# A Nanobody on an HPt Domain, Side Chain by Side Chain

One histidine gives this site its character. HPt domains use such a residue to accept and pass on phosphoryl groups, and here it sits on a helix beside a broad greasy patch. The target is an HPt (histidine-containing phosphotransfer) domain-containing protein from Oligoflexales, and the sequence shown may be only one domain of it. The binder is a nanobody. Everything below, structures and changes in binding alike, is predicted by computation; nothing has been measured.

Target sequence: MSVAVRKEQFEDHPILDAAKLQSIKDLADGDDEFFSELTDLFFERAPLLLGEMQSSLSEADAGKFERSSHALKGTSGNLGAMKMMKICEELETMGRNNSLDGAQDLLDELQQIYPLTEKELKDHWL

Starting nanobody: QVQLQESGGGLVQAGGSLRLSCAASGSTDNIFYVGWYRQAPGKQREFVAISMDDFGTAAGSVKGRFTISRDNAKNTVYLQMNSLEPEDTAVYYCNVEVDYKEYWGQGTQVTVSA

Backbone model:
């Protein structure tokens, strides 16, 4: 699948699911620290997991790639980071199937999406 | 794919304590959140407490009295309820989200007598 086709596949997914984020903030009303602790954990974990995904891909370790993709998928889904979550879901499937052709292009896209996700959280939700 | 079993409900006098448990089984990888809700007769179900990752919060009306916690080794979530009041009487439901899908338990009755 070409890079252009994969980019179109994810265009319909927002960077952040505003409805999910608003529902989390509504539950945390009066507990501002709860929401900020969740986002701080995401900012801490996501770069580490991206690094693990890159190293496992470079080593052609599909099992480790699957597990780190799965972990980032979960962390992203927790905060409604929808675009990251969907890319991680595809990368997880590639690792599970031991079929890593094209994974570097998607990981490169994911690495570009993360700072946009971080910025949107910091600018509009914190 | 996920099954939830609540326990620990019962009858307690005002001022007393109960600990509710919610045991999760099935495909429990990637639990996004675990929550407790309650519903009194004739009322809408209302939020009680939620745990997301390692952090939790509770509704204002029960904050300081109710605490949510997890034991990930047992796939079990707890709601510690202290200083119970008659208005806490309700059926308590646990709820989890796994990969954007919600699952609910059958509920456990808590009755607080004056």
């Amino acid at each position: 699948m070409s890079v252009a086709v994969r980019k179109e596949q994810f265009e319909d997914h927002p960077i952040l699911d505003a409805a999910k984020l608003q529902s989390i903030k509504d539950l945390a009303d009066g507990d501002d620290e709860f929401f900020s602790e969740l986002t701080d954990l995401f900012f801490e974990r996501a770069p580490l997991l991206l690094g693990e995904m890159q190293s496992s891909l470079s080593e052609a370790d599909a099992g480790k790639f699957e597990r780190s993709s799965h972990a980032l998928k979960g962390t992203s889904g927790n905060l409604g980071a929808m675009k990251m979550m969907k890319i991680c879901e595809e990368l997880e499937t590639m690792g599970r199937n031991n079929s890593l052709d094209g994974a570097q292009d998607l990981l490169d896209e994911l690495q570009q999406i993360y700072p946009l996700t971080e910025k949107e959280l910091k600018d509009h939700w914190l | 794919q996920v099954q939830l079993q609540e326990s620990g409900g019962g009858l307690v006098q005002a001022g007393g304590s109960l600990r509710l448990s919610c045991a999760a089984s099935g495909s429990t990888d990637n639990i996004f959140y675990v929550g407790w809700y309650r519903q009194a007769p004739g009322k809408q179900r209302e939020f009680v407490a939620i745990s997301m990752d390692d952090f939790g919060t509770a509704a204002g009306s029960v904050k300081g009295r109710f605490t949510i916690s997890r034991d990930n080794a047992k796939n079990t979530v707890y709601l510690q309820m202290n200083s119970l009041e008659p208005e806490d009487t309700a059926v308590y439901y646990c709820n989890v989200e796994v990969d954007y899908k919600e699952y609910w338990g059958q509920g456990t009755q808590v009755t607080v007598s004056a």

The histidine is the target's His70. Around it lie the greasy Leu27, Phe34, Leu38 and Leu41, the acidic Asp31, Glu33 and Glu37, and the basic Lys20 and Arg45. The starting nanobody meets them mostly through CDR2, with help from CDR1 and CDR3. In each round, mutations are made in the parent, the best design so far, and a variant replaces the parent only if it ranks higher.

## The loop tips and the target's Lys20

The first round makes three mutations: glutamine in place of Asn30 (CDR1), phenylalanine in place of Gly56 (CDR2) and serine in place of Tyr100 (CDR3). In the parent, Asn30 hydrogen-bonds to the target's His70, Gly56 only grazes Asp31 and Phe34, and Tyr100 lies against Lys20, Met82 and Met85.

The variant is predicted to bind far more weakly, so the parent stays. The model finds no reliable placement for it. Small, polar serine probably makes a poor partner for two methionines, but the three mutations cannot be separated.

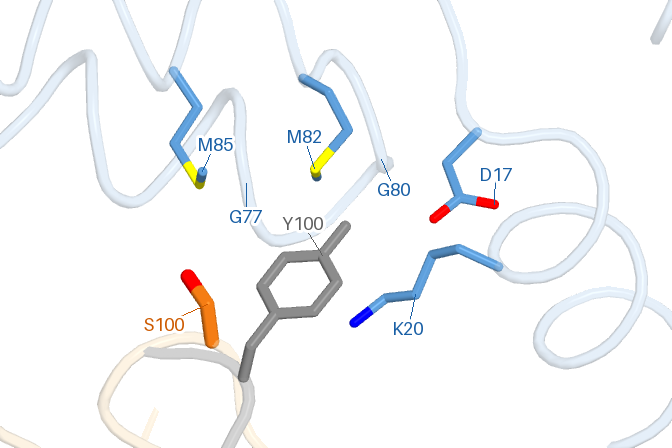
Close-up of serine in place of Tyr100, with the old side chain gray, the new one orange and target residues including Lys20, Met82 and Met85 blue. Here and below, any dashes link polar atoms that lie close in one sampled model; the text follows the consensus of the predictions, so the two can differ.

The next round puts lysine in place of Glu97, also in CDR3. Glu97 forms a salt bridge with the target's Lys20.

This single mutation is predicted to be severely damaging, and the parent is kept. Again no trustworthy placement emerges. The likely reason is charge: lysine sets positive against positive where there was an attraction.

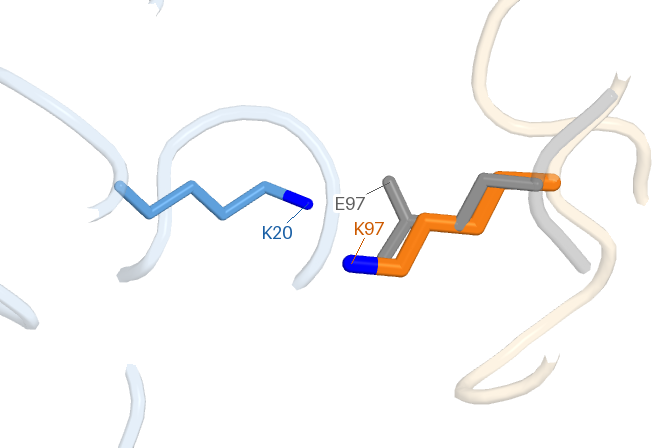
Lysine in place of Glu97, laid onto the earlier design's pose, with the target's Lys20.

## CDR2 along the target's acidic and greasy helix

Three mutations come together here: alanine in place of Met52, arginine in place of Thr57 and leucine in place of Tyr100. Met52 touches the target's Ile24, Phe34, Leu38 and Asn78. Thr57 rests on Ala28 and Phe34 and hydrogen-bonds to Asp31. Tyr100 keeps its contacts with Lys20, Met82 and Met85.

This variant ranks higher and becomes the parent. The pose shifts. Arg57 now forms salt bridges with the target's Asp31 and Glu33, Ala52 keeps only Phe34, and Leu100 leans on Ala19 and Lys20. The binder's Tyr33 also gains contacts with Leu27, Leu38 and the backbone of Asn78. Arginine's positive charge suits this acidic stretch, though the gain belongs to the trio as a whole.

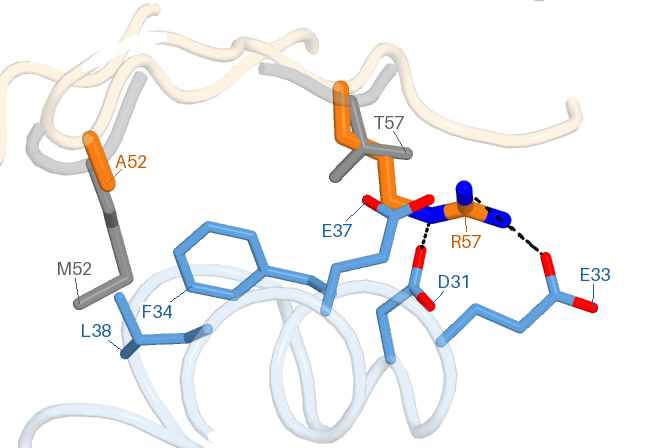
Arginine in place of Thr57 and alanine in place of Met52, with the old binder laid onto the new pose and target residues including Asp31, Glu33 and Phe34.

Next come glycine in place of Tyr33 (CDR1), serine in place of Asp54 and tyrosine in place of Arg57 (both CDR2). Tyr33 lies against the target's Ile24, Leu27, Phe34 and Leu38 and hydrogen-bonds to the backbone of Asn78. Asp54 forms a salt bridge with Arg45, and Arg57 has its acidic partners.

The variant ranks far lower, leaving the parent unchanged. Gly33 has no lasting contact and Ser54 only skims Arg45. Tyr57 still hydrogen-bonds to Asp31 and meets Phe34 and Glu37, but it has no charge to offer them. Lost charge pairs and a lost aromatic ring may all contribute; nothing here separates them.

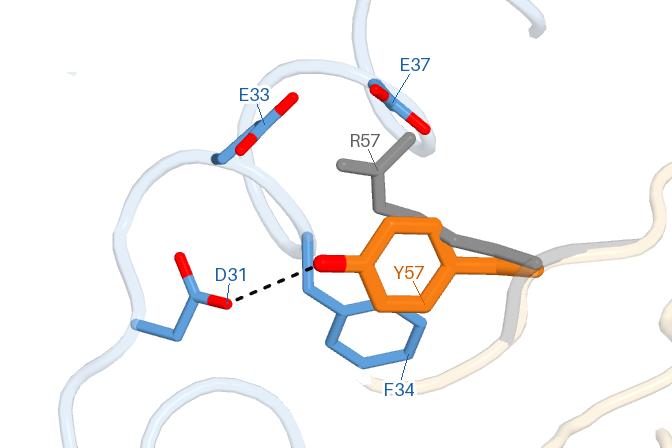
Tyrosine in place of Arg57, with the old binder laid onto the new pose and the target's Asp31, Glu33, Phe34 and Glu37.

A single mutation follows: leucine in place of Phe55, in the middle of CDR2. Phe55 sits against the target's Phe34, Glu37, Leu38 and Leu41.

The change is predicted to be advantageous, and Leu55 joins the parent. It touches the same four residues as before. Leucine, smaller but still greasy, may simply fit this patch better, although the contact list itself shows no difference.

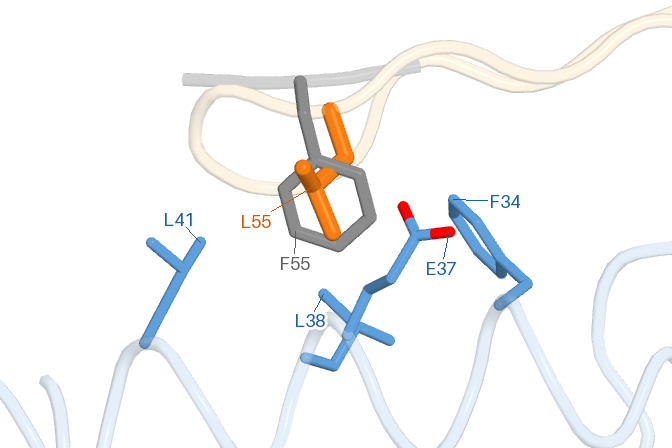
Leucine in place of Phe55, beside the target's Phe34, Glu37, Leu38 and Leu41.

## CDR1 aromatics over the target's helices

This round combines leucine in place of Phe32, phenylalanine in place of Tyr33 and phenylalanine in place of Ile50. In the parent, Phe32 contacts the target's Ile24, Leu38 and Asn78, Tyr33 contacts Leu27, and Ile50 contacts Leu27 and Phe34.

The combination is predicted to bind far more weakly and is dropped. The pose moves: Leu32 now meets Gly74 and Gly77, Phe33 meets Lys20, Ile24 and Asn78, and Phe50 keeps both old partners. Leu32 has lost the greasy Ile24 and Leu38, a plausible cost, but three mutations share the result.

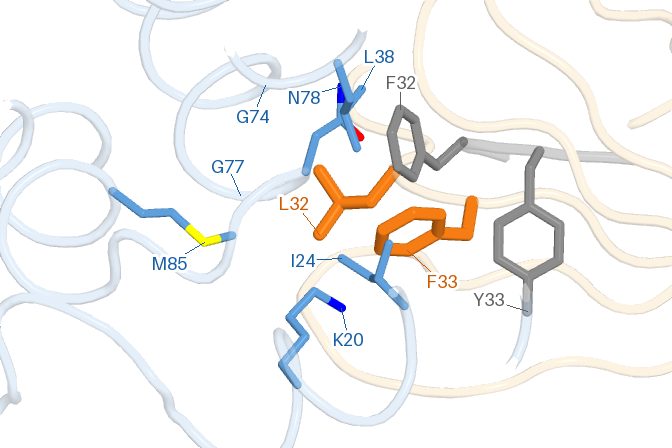
Leucine in place of Phe32 and phenylalanine in place of Tyr33, with target residues including Ile24, Leu38, Gly77 and Asn78.

Now leucine replaces Phe32 alone, in the same parent, where the phenylalanine has the same three partners.

On its own, the mutation still ranks far lower, and Phe32 stays. Leu32 touches only the target's Gly77, and the neighboring Tyr33 lets go of Leu27. Leucine is greasy but lacks the larger aromatic ring, which this spot seems to need.

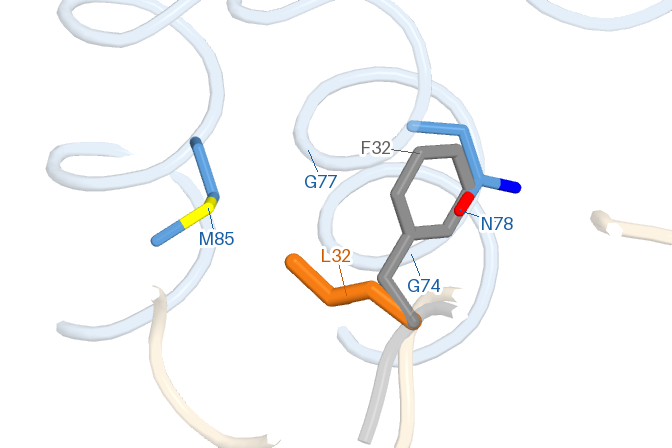
Leucine in place of Phe32 alone, with the old binder laid onto the new pose and the target's Gly74, Gly77, Asn78 and Met85.

## The greasy center of CDR2

Threonine takes the place of Ile50, whose side chain lies against the target's Leu27 and Phe34.

This is predicted to be strongly damaging, so isoleucine remains. Thr50 still reaches both residues, but the pose shifts; the binder's Phe47 loses Ala28 and Asp29 of the target, and Arg57 loses its salt bridge with Glu37. Threonine's polar hydroxyl is probably less welcome between greasy partners.

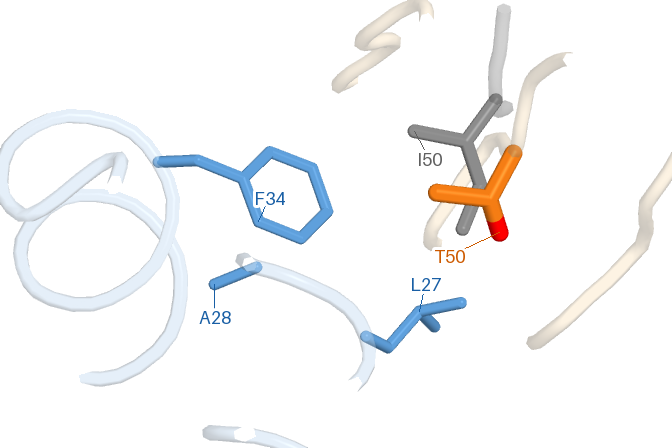
Threonine in place of Ile50, beside the target's Leu27, Ala28 and Phe34.

The next mutation is glycine in place of Leu55, the residue resting on the target's Phe34, Glu37, Leu38 and Leu41.

The variant is predicted to bind far more weakly, and the parent carries on. Gly55 makes no lasting contact, and the whole pose is different. With no side chain, glycine cannot cover the greasy patch.

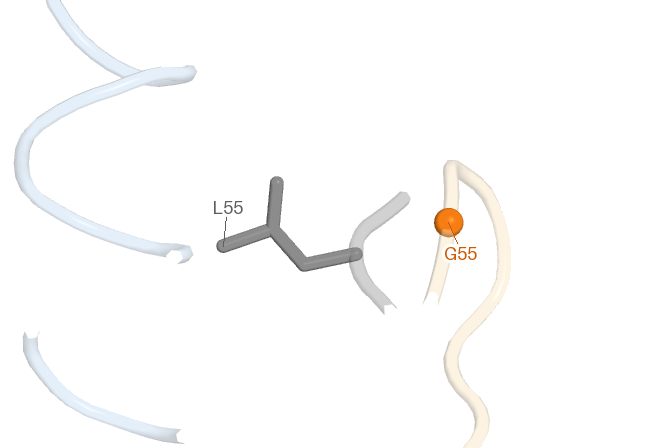
Glycine in place of Leu55, with the old binder laid onto the new pose and no target residue close enough to be drawn.

## CDR1 beside the target's His70

Here serine replaces the binder's own Asp29, which has no steady contact with the target in the parent.

Despite that, the variant ranks far lower and is set aside. Ser29 just grazes the target's His70 and Lys73. The binder's Asn30 gains His70 and Gly74, while Phe32 trades Leu38 for Gly74. Losing a negative charge near a lysine may matter, but the contacts do not settle it.

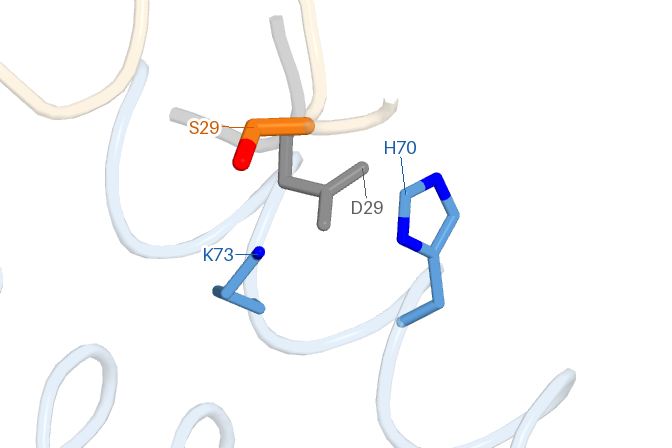
Serine in place of the binder's Asp29, with the old binder laid onto the new pose and the target's His70 and Lys73.

## CDR2 and CDR3 working together

Three mutations arrive at once: proline in place of Ile50, arginine in place of Leu55 and aspartate in place of Glu97. Ile50 and Leu55 cover the target's greasy patch, from Leu27 and Phe34 to Leu41, while Glu97 holds Lys20 through a salt bridge.

Together they are predicted to be severely damaging, and the parent stands. No dependable placement is found. A charged arginine is an unlikely match for the greasy patch, but the share of each mutation is unknown.

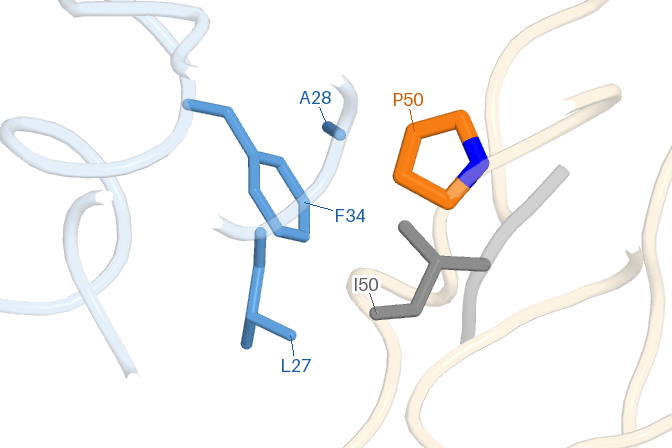
Proline in place of Ile50, laid onto the earlier design's pose, with the target's Leu27, Ala28 and Phe34.

Tyrosine then replaces Ala52, a small CDR2 residue that only lightly meets the target's Phe34 and Leu38.

The larger side chain ranks far lower, and alanine is retained. Tyr52 does gain contact with the target's Leu38 and Asn78, yet the pose shifts, Phe32 loses Leu38 and Arg57 loses its salt bridge with Glu37. The added bulk probably disturbs better-placed neighbors.

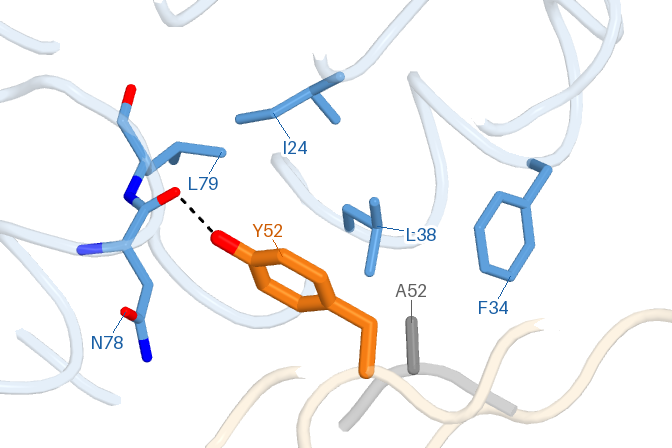
Tyrosine in place of Ala52, with target residues including Phe34, Leu38 and Asn78.

## The CDR3 tip and the CDR1 ring

Proline in place of Leu100 is tried next. Leu100 lies against the target's Lys20.

The variant is predicted to bind far more weakly, so leucine is kept. Pro100 has no steady contact, and the binder's Phe32 loses Leu38. Proline is smaller and more rigid than leucine, which may leave it unable to fill the same role.

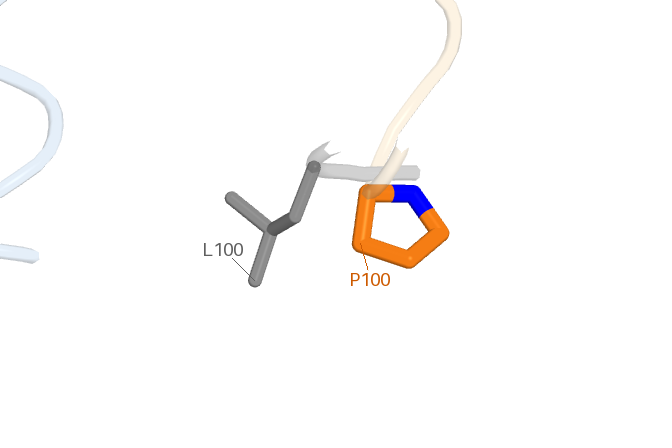
Proline in place of Leu100, with the old binder laid onto the new pose and no target residue close enough to be drawn.

Attention returns to Phe32, with asparagine in its place. The ring's partners are still the target's Ile24, Leu38 and Asn78.

Again the prediction is heavily damaging, and the parent keeps its phenylalanine. Asn32 makes only light contact with Gly74, Gly77 and Asn78. A small polar side chain is a poor substitute for a ring against Ile24 and Leu38.

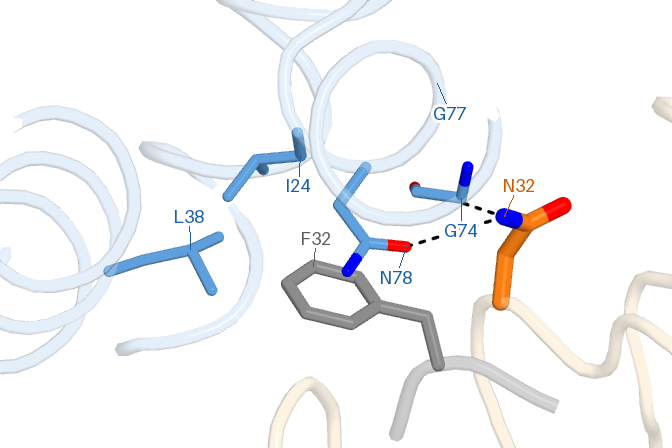
Asparagine in place of Phe32, with the target's Ile24, Leu38, Gly74, Gly77 and Asn78.

## CDR2 facing the target's Arg45

Glutamine now replaces the binder's Asp53, which touches the target's Leu41 and forms a salt bridge with Arg45.

Even with that salt bridge gone, the variant is predicted to bind more tightly and becomes the parent. Gln53 lightly meets Leu38, Leu41 and Asn78. Elsewhere, the binder's Asp29 gains a hydrogen bond to His70, and Leu100 reaches Gly77. An uncharged side chain may sit more easily beside the leucines, though the contacts explain the gain only in part.

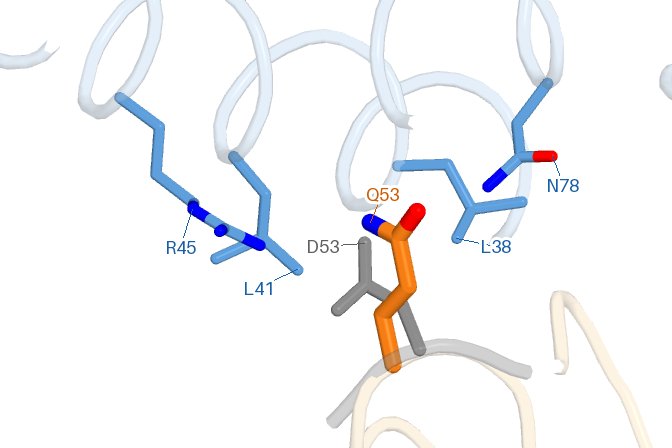
Glutamine in place of the binder's Asp53, with the target's Leu38, Leu41, Arg45 and Asn78.

## Around the edges of the contact surface

Arginine in place of Lys101, in CDR3, preserves the positive charge. Lys101 has no steady contact with the target.

The mutation nevertheless ranks far lower and is not carried forward. Arg101 touches nothing steadily either. The binder's Asp54 gains a salt bridge with the target's Arg45, while Asp29 loses its bond to His70 and Arg57 loses Ala28. These contacts do not explain so large a drop.

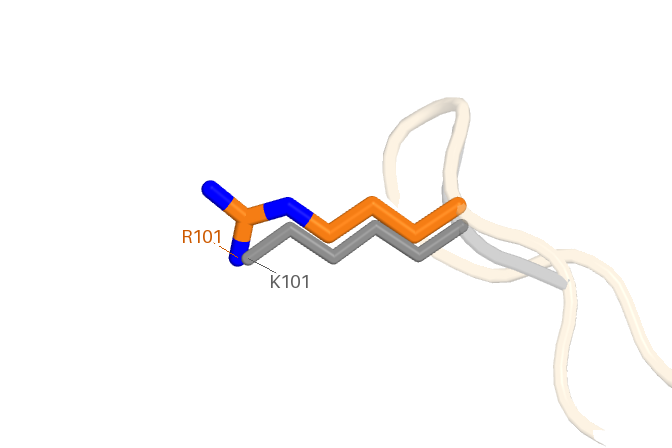
Arginine in place of Lys101, with no target residue close enough to be drawn.

Serine in place of Gly56 is a small change in CDR2, where the glycine lightly meets the target's Phe34.

It is predicted to be tolerated, with binding about the same, and the parent is left as it is. Ser56 meets Phe34 just as lightly. Leu100 gains Met85 while Asp29 loses its bond to His70. So small an addition at a lightly used position plausibly matters little.

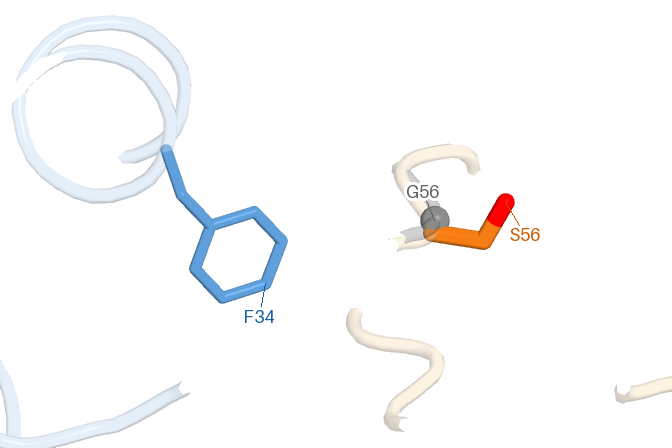
Serine in place of Gly56, beside the target's Phe34.

Serine at 56 returns with two companions: methionine in place of Val34 (CDR1) and glutamate in place of Asp54 (CDR2). Neither Val34 nor Asp54 has a steady contact in the parent.

The trio ranks higher and becomes the new parent. Glu54 now touches the target's Leu41 and forms a salt bridge with Arg45, and Gln53 also gains Leu41. Met34 still touches nothing steadily. Glutamate's longer side chain may help its charge reach Arg45. Since Ser56 alone changes little, the gain probably comes from Met34, Glu54 or both.

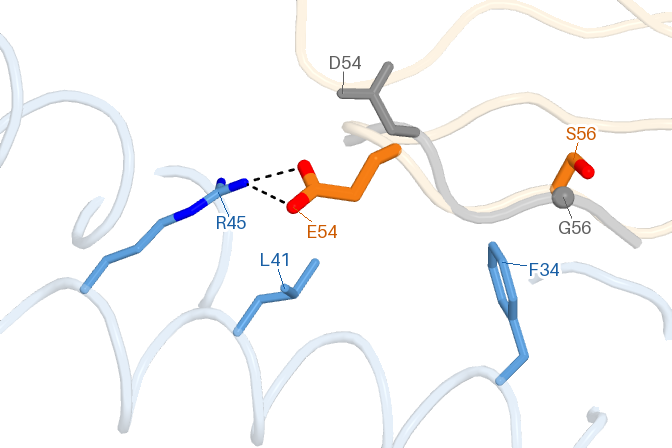
Glutamate in place of Asp54 and serine in place of Gly56, with the target's Phe34, Leu41 and Arg45.

## The complete interface

That variant is the best design overall, and it is predicted to bind far more tightly than the starting nanobody.

Best nanobody: QVQLQESGGGLVQAGGSLRLSCAASGSTDNIFYMGWYRQAPGKQREFVAISAQELSRAAGSVKGRFTISRDNAKNTVYLQMNSLEPEDTAVYYCNVEVDLKEYWGQGTQVTVSA

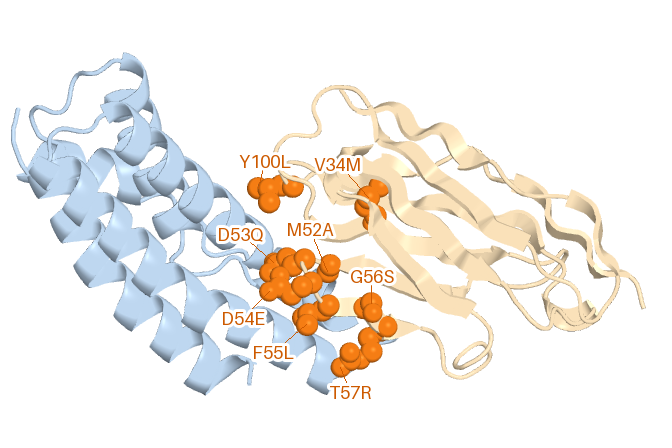
The whole final complex, with the target pale blue, the binder pale orange and side chains that differ from the start shown as orange spheres.

## What this target wants from a binder

The predictions favor a greasy center framed by matched charges. At 55, leucine does better than phenylalanine, and glycine fails badly. Isoleucine suits 50, where threonine alone is costly. Position 32 calls for an aromatic ring, since both leucine and asparagine fail there on their own.

Around that center, a negative charge at 97 answers the target's Lys20, and lysine there is to be avoided. Arginine at 57 suits Asp31 and its acidic neighbors, and glutamate at 54 suits Arg45, although both arrived with other mutations. Glutamine is preferred to aspartate at 53, so not every salt bridge is worth keeping.

Size matters too. Alanine at 52 is favored over tyrosine, and leucine at 100 over proline. How much either residue improved on the original is unknown, because both arrived together with Arg57. Position 56 accepts glycine or serine equally.

Finally, a residue without steady contacts is not automatically free to change: the predictions favor keeping Asp29 and Lys101, for reasons the contacts do not make clear.